Q: A leucine on one of the target's helices meets two neighboring side chains of the starting binder. The target is a WYL domain-containing protein from Sphingomonadaceae, and the binder is a 125-residue nanobody.

Target sequence: MLFPMSEPRKILSLQPSTKTPEEREAEALALLTLAIGRKQCVRWTYNEVDMEAAPQAVYLKKESLYCDAVVTHRNGVKSKELKLGSFRLSGLKGIKLSENGSELWPDIQLSDGRYGVIIAAWGQT

Starting binder: QVQLVESGGGSVQAGGSLRLSCAASGKLGGVMNLGWFRQAPGKEREGVAALQPVLGRTYYADSVKGRFTVSLDNAKNTVYLQMNSLKPEDTALYYCAAAKRYLYRPLDPEKYNYWGQGTQVTVSA

Structure prediction before any mutation:
Amino acid sequence: MLFPMSEPRKILSLQPSTKTPEEREAEALALLTLAIGRKQCVRWTYNEVDMEAAPQAVYLKKESLYCDAVVTHRNGVKSKELKLGSFRLSGLKGIKLSENGSELWPDIQLSDGRYGVIIAAWGQT
Amino acid sequence: QVQLVESGGGSVQAGGSLRLSCAASGKLGGVMNLGWFRQAPGKEREGVAALQPVLGRTYYADSVKGRFTVSLDNAKNTVYLQMNSLKPEDTALYYCAAAKRYLYRPLDPEKYNYWGQGTQVTVSA
């Protein structure tokens, strides 16, 4: 039986009873990659702030995984000014898909060297 | 904390096939890389095939492309290496390995943390 490579949510174990940083990072990687491909926003908690964000790129830099995203809401309050932020995946807690669609950040420069190795990005393979 | 046990090695004539299995157990949450490696006498350990289950990606050394297939059975937590059209040059001790952190180069053995004991494959002319 071939492994269904089109199912990115499958991992060796889906049953973490207490999550390690590596398990949080793996869950975030899977969900952010899915959200970028579906053009969906995500929700997460970062530094005790509940955020809704439009993910733009997931990348590896200096052996750490990051997501560049535009935070659209903080603790349920719409952001007054949108900007692109960078978030280490290991610091994202409680990540979930949002029902809301995401939009491309028009000024993102994916060829910029700051991105290191891109894993997933809006509009790219 | 990740245990890997290989099986399925043996002797076969050139042109033959073997299927290696690697049963994984223990704390598998967060494992992002699973790989097959081999070492022939007097040579350095080299990557043969790898998969990244969270991203659904597979990787093969050039010397085995089109002949070997790596796959994962999530229900059994077992990684397989199907080896077809075997050549005497494929003779080696084959190892299964795992790593929890995302790897940019999944065929690089130096980045893997968990290793099986190995299973011998011998291909006679």

How do they fit together?

A: Every structure and outcome here is computed, with effects drawn from comparing predicted interfaces, and nothing is measured. Numbering runs sequentially along each chain, without an antibody scheme.

That leucine is target Leu29. All three binder loops take part: Met32 in CDR1 rests on target Ala26, while in CDR2 Val54 covers target Leu29 and Ala30, Leu55 also meets Leu29, and Arg57 hydrogen-bonds to the backbone of target Ile119. In CDR3, Tyr102 lies against target Leu65 and Ile119, and Tyr104 against target Val117. Binder framework residue Leu72 touches target Leu12.

Q: How would you describe the impact of the binder substitution G29L on binding?

A: Negative, the prediction suggests. Gly29 in CDR1 only grazes target Glu23, and with leucine there is no reliable bound arrangement. A greasy side chain may be a poor neighbor for that acidic residue.

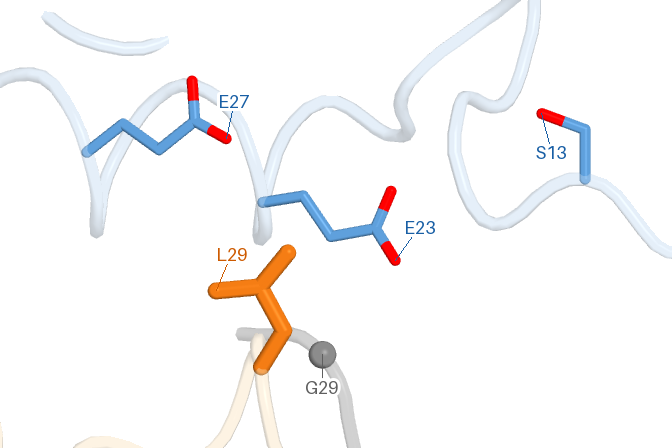
G29L is shown with the old residue in gray, the new in orange, and target Ser13, Glu23 and Glu27 in blue. Throughout, dashed lines are the polar contacts of just the one model drawn; the text counts only contacts that most of the models share.

Q: Does the L55F variant enhance binding to the target?

A: No, it reduces predicted binding. Leu55 in CDR2 sits against target Leu29, whereas the phenylalanine variant cannot be placed with confidence. Both side chains are hydrophobic, so the ring's size or shape is the likelier problem.

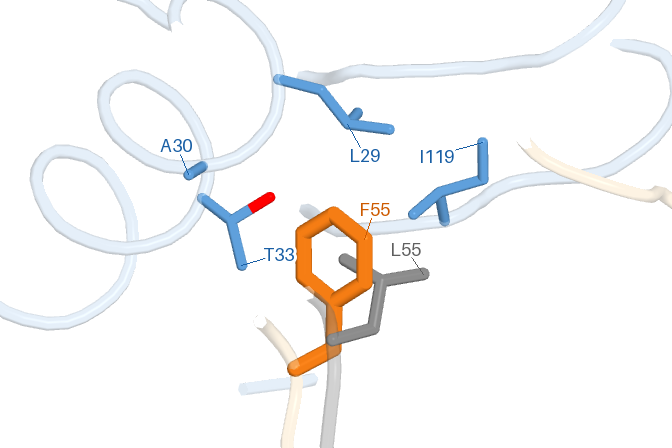
L55F is shown with target Leu29, Ala30, Thr33 and Ile119.

Q: Weaker or stronger: the binder with Y104W?

A: Weaker, as modelled. Binder Tyr104 leans on target Val117, and tryptophan leaves the docking uncertain. Its double ring may need more room than this spot offers.

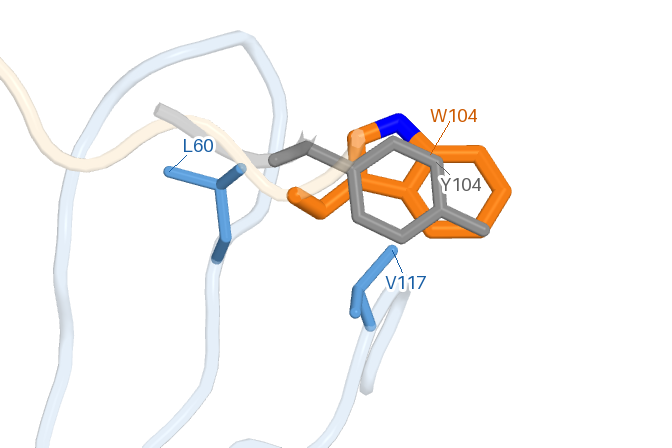
Y104W appears with target Leu60 and Val117.

Q: True or false: Y102K makes the nanobody a weaker binder.

A: True, it is predicted to become weaker. Binder Tyr102 covers target Leu65 and Ile119, but no convincing complex emerges with lysine. Putting a charge against these nonpolar residues is probably costly.

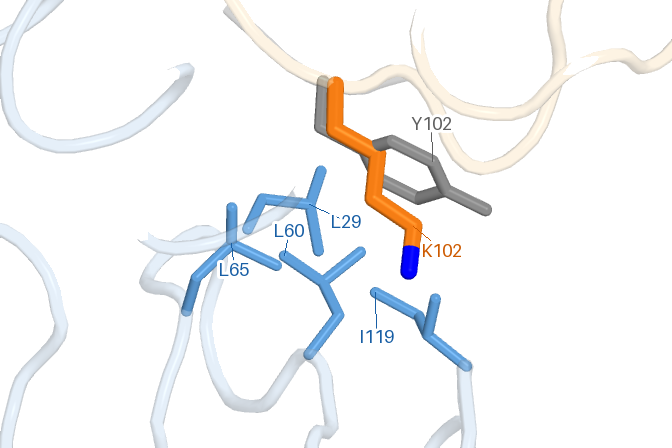
The Y102K variant is laid onto the earlier pose, with target Leu29, Leu60, Leu65 and Ile119.

Q: What's the effect of R101H on binding?

A: Negative, by prediction. Arg101 in CDR3 brushes target Glu63, and the histidine variant has no dependable placement. Shorter and mostly uncharged, histidine may give up a loose attraction to that glutamate.

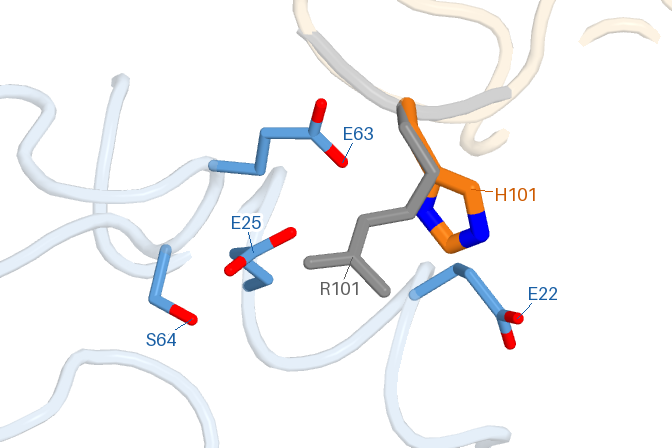
The R101H variant is laid onto the earlier pose, with target Glu22, Glu25, Glu63 and Ser64.

Q: How would G30K change the binder's engagement with the target?

A: It is expected to weaken engagement. Gly30 in CDR1 skims target Glu22, Glu23 and Ala26. Lysine might seem suited to those acids, yet the binder's position becomes uncertain, perhaps for lack of space.

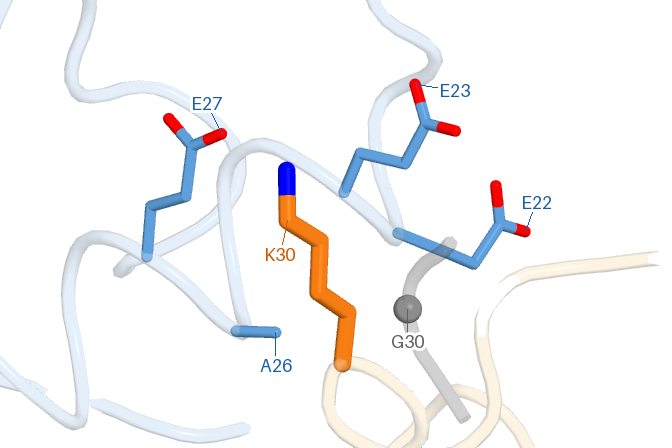
G30K is shown with target Glu22, Glu23, Ala26 and Glu27.

Q: How would you describe the impact of G30N?

A: Negative in the prediction. The glycine's light contact with the target helix again gives way to an unresolved complex. Since asparagine and lysine both fare worse, binder position 30 may depend on glycine's smallness or backbone freedom.

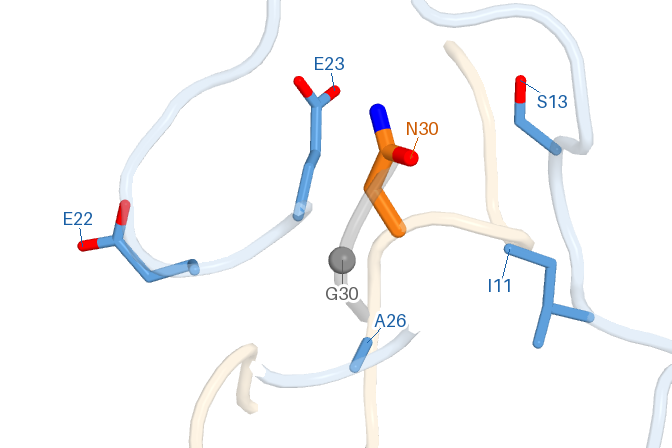
The G30N variant is laid onto the earlier pose, with target Ile11, Ser13, Glu22, Glu23 and Ala26.

Q: Does Y102V enhance binding?

A: No, computed binding falls, and no trustworthy pose remains. Valine is nonpolar, but it is probably too short to replace the binder's ring against target Leu65 and Ile119.

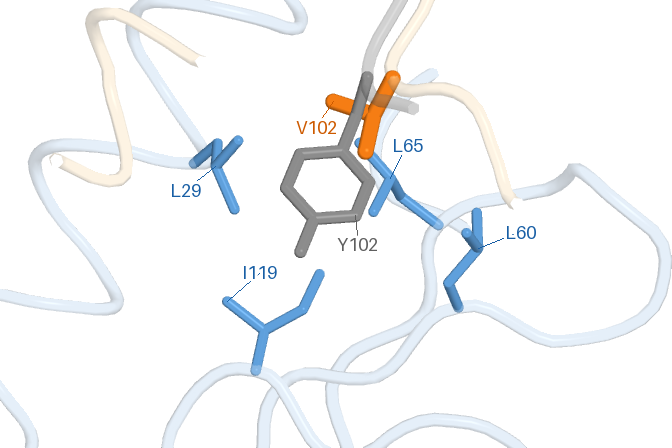
Y102V appears with target Leu29, Leu60, Leu65 and Ile119.

Q: Weaker or stronger with G29K?

A: Weaker, the prediction says. Binder Gly29 lies just within reach of target Glu23, but lysine yields no well-defined complex. With leucine also unfavorable, bulk may matter more here than charge.

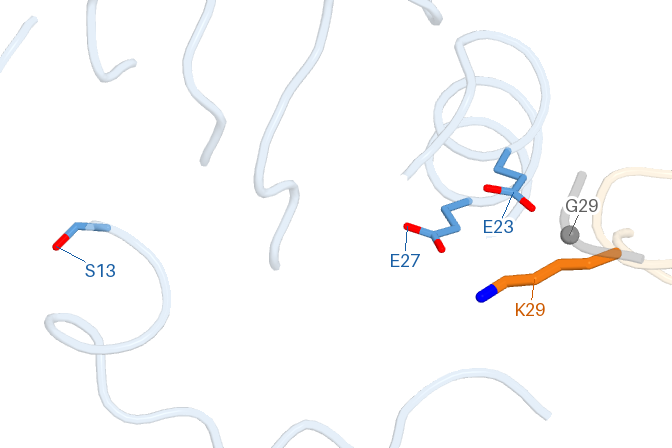
G29K is shown with target Ser13, Glu23 and Glu27.

Q: True or false: Y102T weakens binding.

A: True, as computed. Replacing the binder's ring with short, polar threonine leaves the fit in doubt, plausibly because target Leu65 and Ile119 lose their cover. The starting design is still the running best.

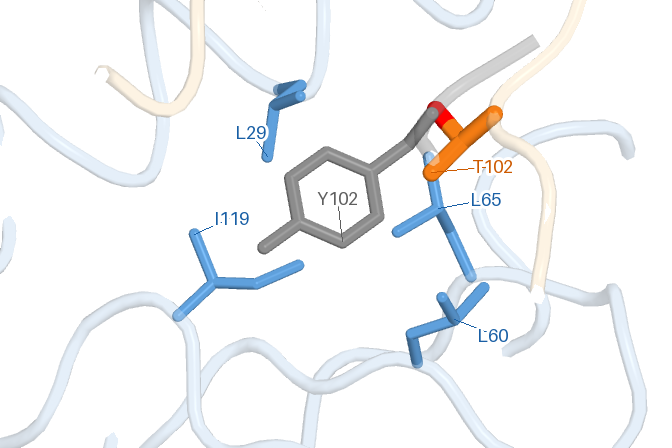
Y102T is drawn with target Leu29, Leu60, Leu65 and Ile119.

Q: What's the effect of Y104H?

A: Positive, by prediction, so this variant becomes the running best. Binder His104 rests on target Val117 just as tyrosine does, so the contacts alone do not explain the gain. Taken with the tryptophan result, it suggests that a smaller ring fits better.

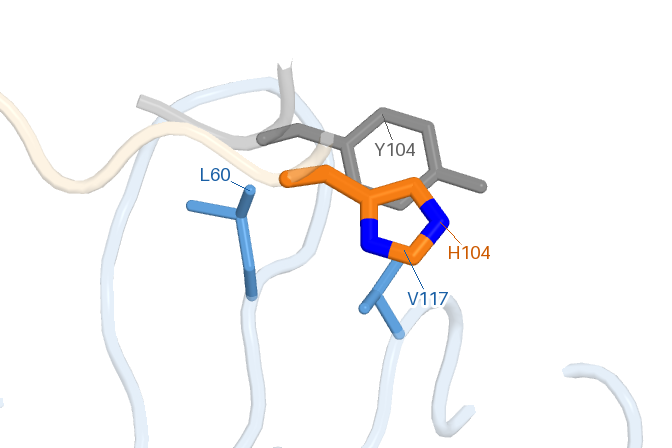
Y104H is shown with target Leu60 and Val117.

Q: How would adding M32L change engagement?

A: It sharply weakens predicted engagement. In the running best, binder Met32 lies along target Glu25 and Ala26, while leucine leaves no credible docking. In this setting, a branched side chain may fail to follow the helix as flexible methionine can. Met32 stays.

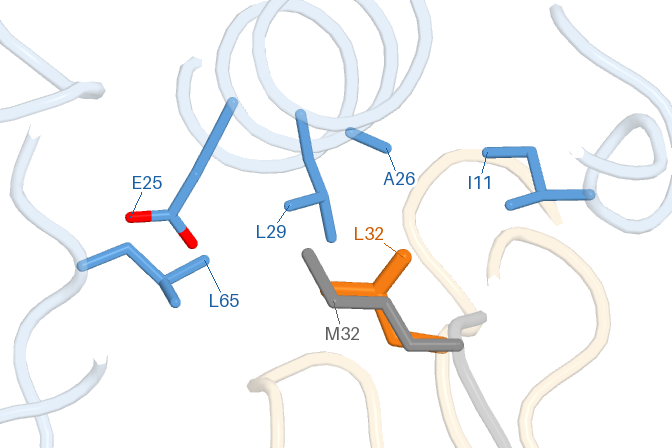
M32L appears with target Ile11, Glu25, Ala26, Leu29 and Leu65.

Q: How would you describe the impact of Y102F?

A: Positive, as modelled, and it joins Y104H in the running best. Binder Tyr102 contacts target Leu60, Leu65 and Ile119 beforehand; phenylalanine keeps the latter two and trades Leu60 for Leu29. Elsewhere, binder Lys111 gains a salt bridge to target Glu63, while binder Leu55 loses contact with target Ile119.

Unlike lysine, valine and threonine, phenylalanine preserves the ring and removes only the hydroxyl. This hydrophobic patch seems to prefer a broad, wholly nonpolar partner.

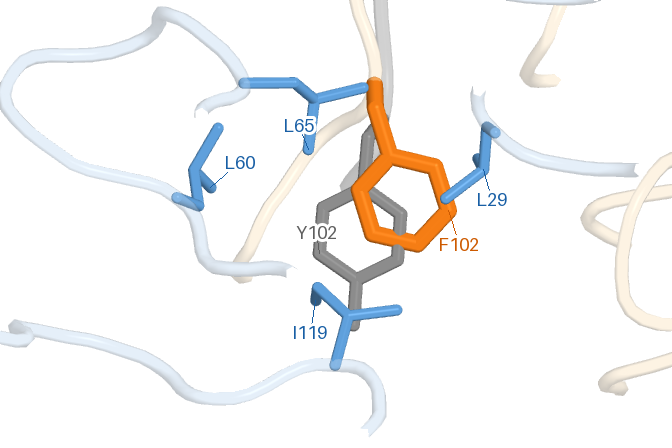
Y102F is shown with target Leu29, Leu60, Leu65 and Ile119.

Q: Does the G29N variant enhance binding?

A: No, predicted binding is about the same, and binder Gly29 is retained. Asparagine makes fuller contact with target Glu23 to no evident benefit. It may be easier to accommodate than leucine or lysine, although those variants come from the starting design, which clouds the comparison.

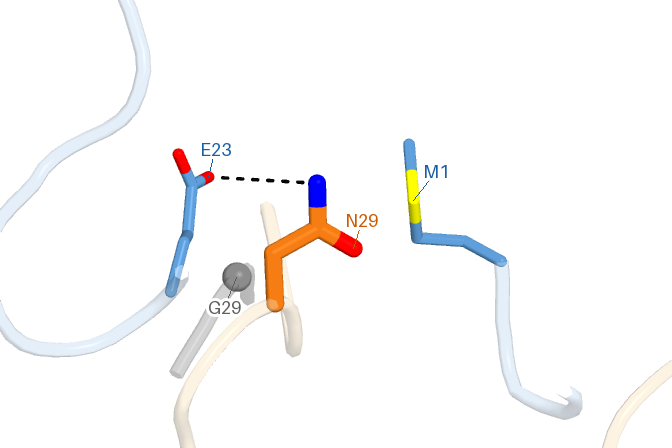
G29N is drawn with target Met1 and Glu23.

Q: Weaker or stronger: the binder with V54F?

A: Weaker, by prediction, so it is not kept. Binder Val54 touches target Leu29 and Ala30, whereas phenylalanine lies over Ala26 and Ala30. The binder shifts, and its Lys111 loses the salt bridge to target Glu63. Making room for the ring may cost more than it returns.

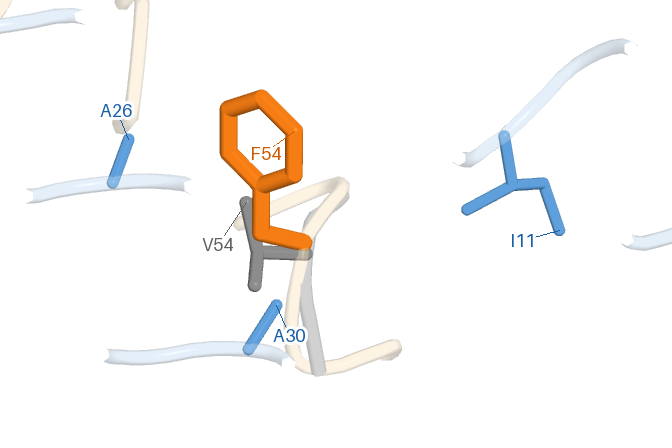
V54F is shown with the old binder laid onto the new pose, beside target Ile11, Ala26 and Ala30.

Q: True or false: V54Y makes the nanobody a weaker binder.

A: False, it is predicted to become stronger, and the running best takes on Tyr54. In place of valine's contacts with target Leu29 and Ala30, tyrosine spans Ala26, Glu27 and Ala30. The pose shifts here too: binder Met32 reaches target Leu29, binder Phe102 leaves it, and binder Arg101 gains a hydrogen bond to the backbone of target Glu63.

Only a hydroxyl separates this variant from V54F. A polar tip may suit the surroundings of target Glu27 while the ring covers the alanines, though no hydrogen bond from it is evident.

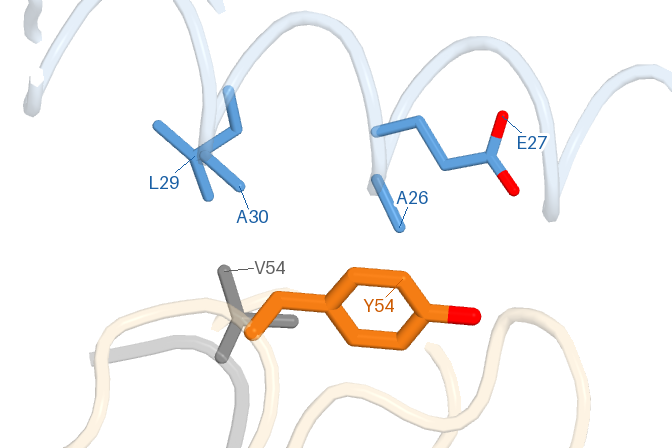
V54Y appears with target Ala26, Glu27, Leu29 and Ala30.

Q: What's the effect of R101K?

A: Neutral, as computed, so binder Arg101 stays. Lysine loses the hydrogen bond to the backbone of target Glu63 and finds no lasting contact, which suggests that the bond contributes little. Positive charge may count for more, consistent with the histidine result in the starting design.

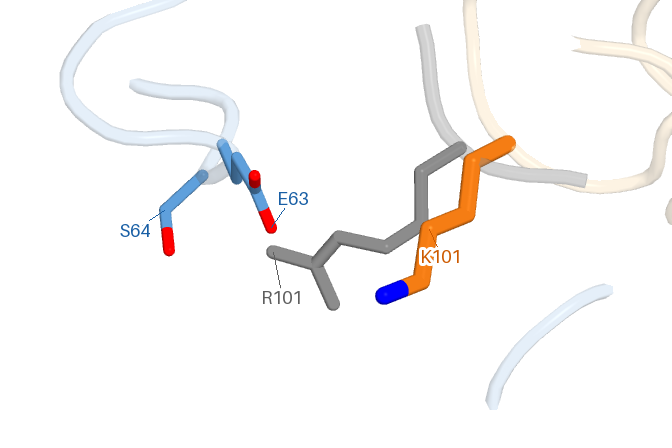
R101K is shown with target Glu63 and Ser64.

Q: How would M32L change engagement in the current running best?

A: It leaves predicted engagement essentially unchanged and is not carried forward. Binder Met32 now touches target Glu25, Ala26, Leu29 and Leu65. Leucine keeps only Ala26 and Leu29, and binder Arg101 loses its backbone hydrogen bond to target Glu63. The contacts do not explain why a substitution so damaging earlier is tolerated here; perhaps Y102F and V54Y together make the interface less reliant on methionine.

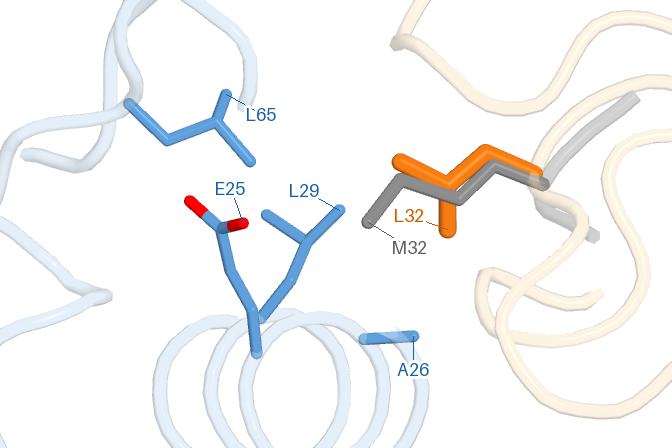
M32L is drawn with target Glu25, Ala26, Leu29 and Leu65.

Q: Which design is best overall?

A: The one carrying V54Y+Y102F+Y104H. Its predicted interface is far better than that of the starting design, though confidence in it is only moderate.

Final binder: QVQLVESGGGSVQAGGSLRLSCAASGKLGGVMNLGWFRQAPGKEREGVAALQPYLGRTYYADSVKGRFTVSLDNAKNTVYLQMNSLKPEDTALYYCAAAKRFLHRPLDPEKYNYWGQGTQVTVSA

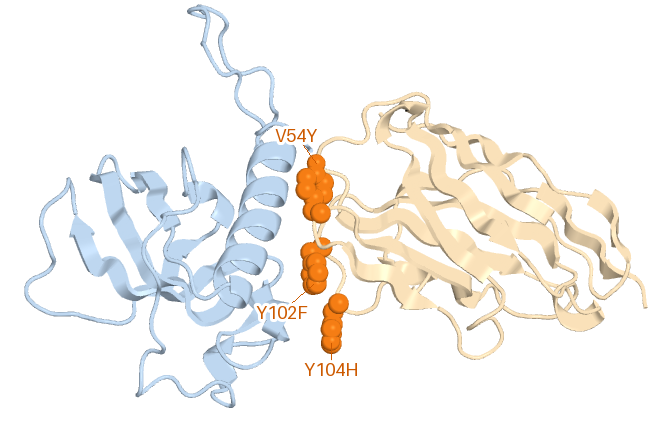
The whole final complex has the target in pale blue and the binder in pale orange, with the V54Y+Y102F+Y104H side chains as orange spheres.

Q: What does this target want from a binder?

A: The predictions favor covering a helix face and the hydrophobic strand residues beside it. On the helix, that means binder Tyr54 over target Ala26, Glu27 and Ala30, binder Leu55 against target Leu29 and Thr33, and binder Met32 reaching from the helix to target Leu65. On the strands, they favor a nonpolar ring, binder Phe102, against target Leu60, Leu65 and Ile119, and a compact ring, binder His104, on target Val117. Binder Arg57 and Arg101 add hydrogen bonds to the target backbone, although the former is untested and lysine serves about as well for the latter.

On the binder, the predictions argue against replacing Gly30, against leucine or lysine at 29, and against phenylalanine at 54 or 55, histidine at 101, short or charged side chains at 102, and tryptophan at 104. Methionine is the safer choice at 32, where tolerance for leucine appears to depend on the rest of the interface.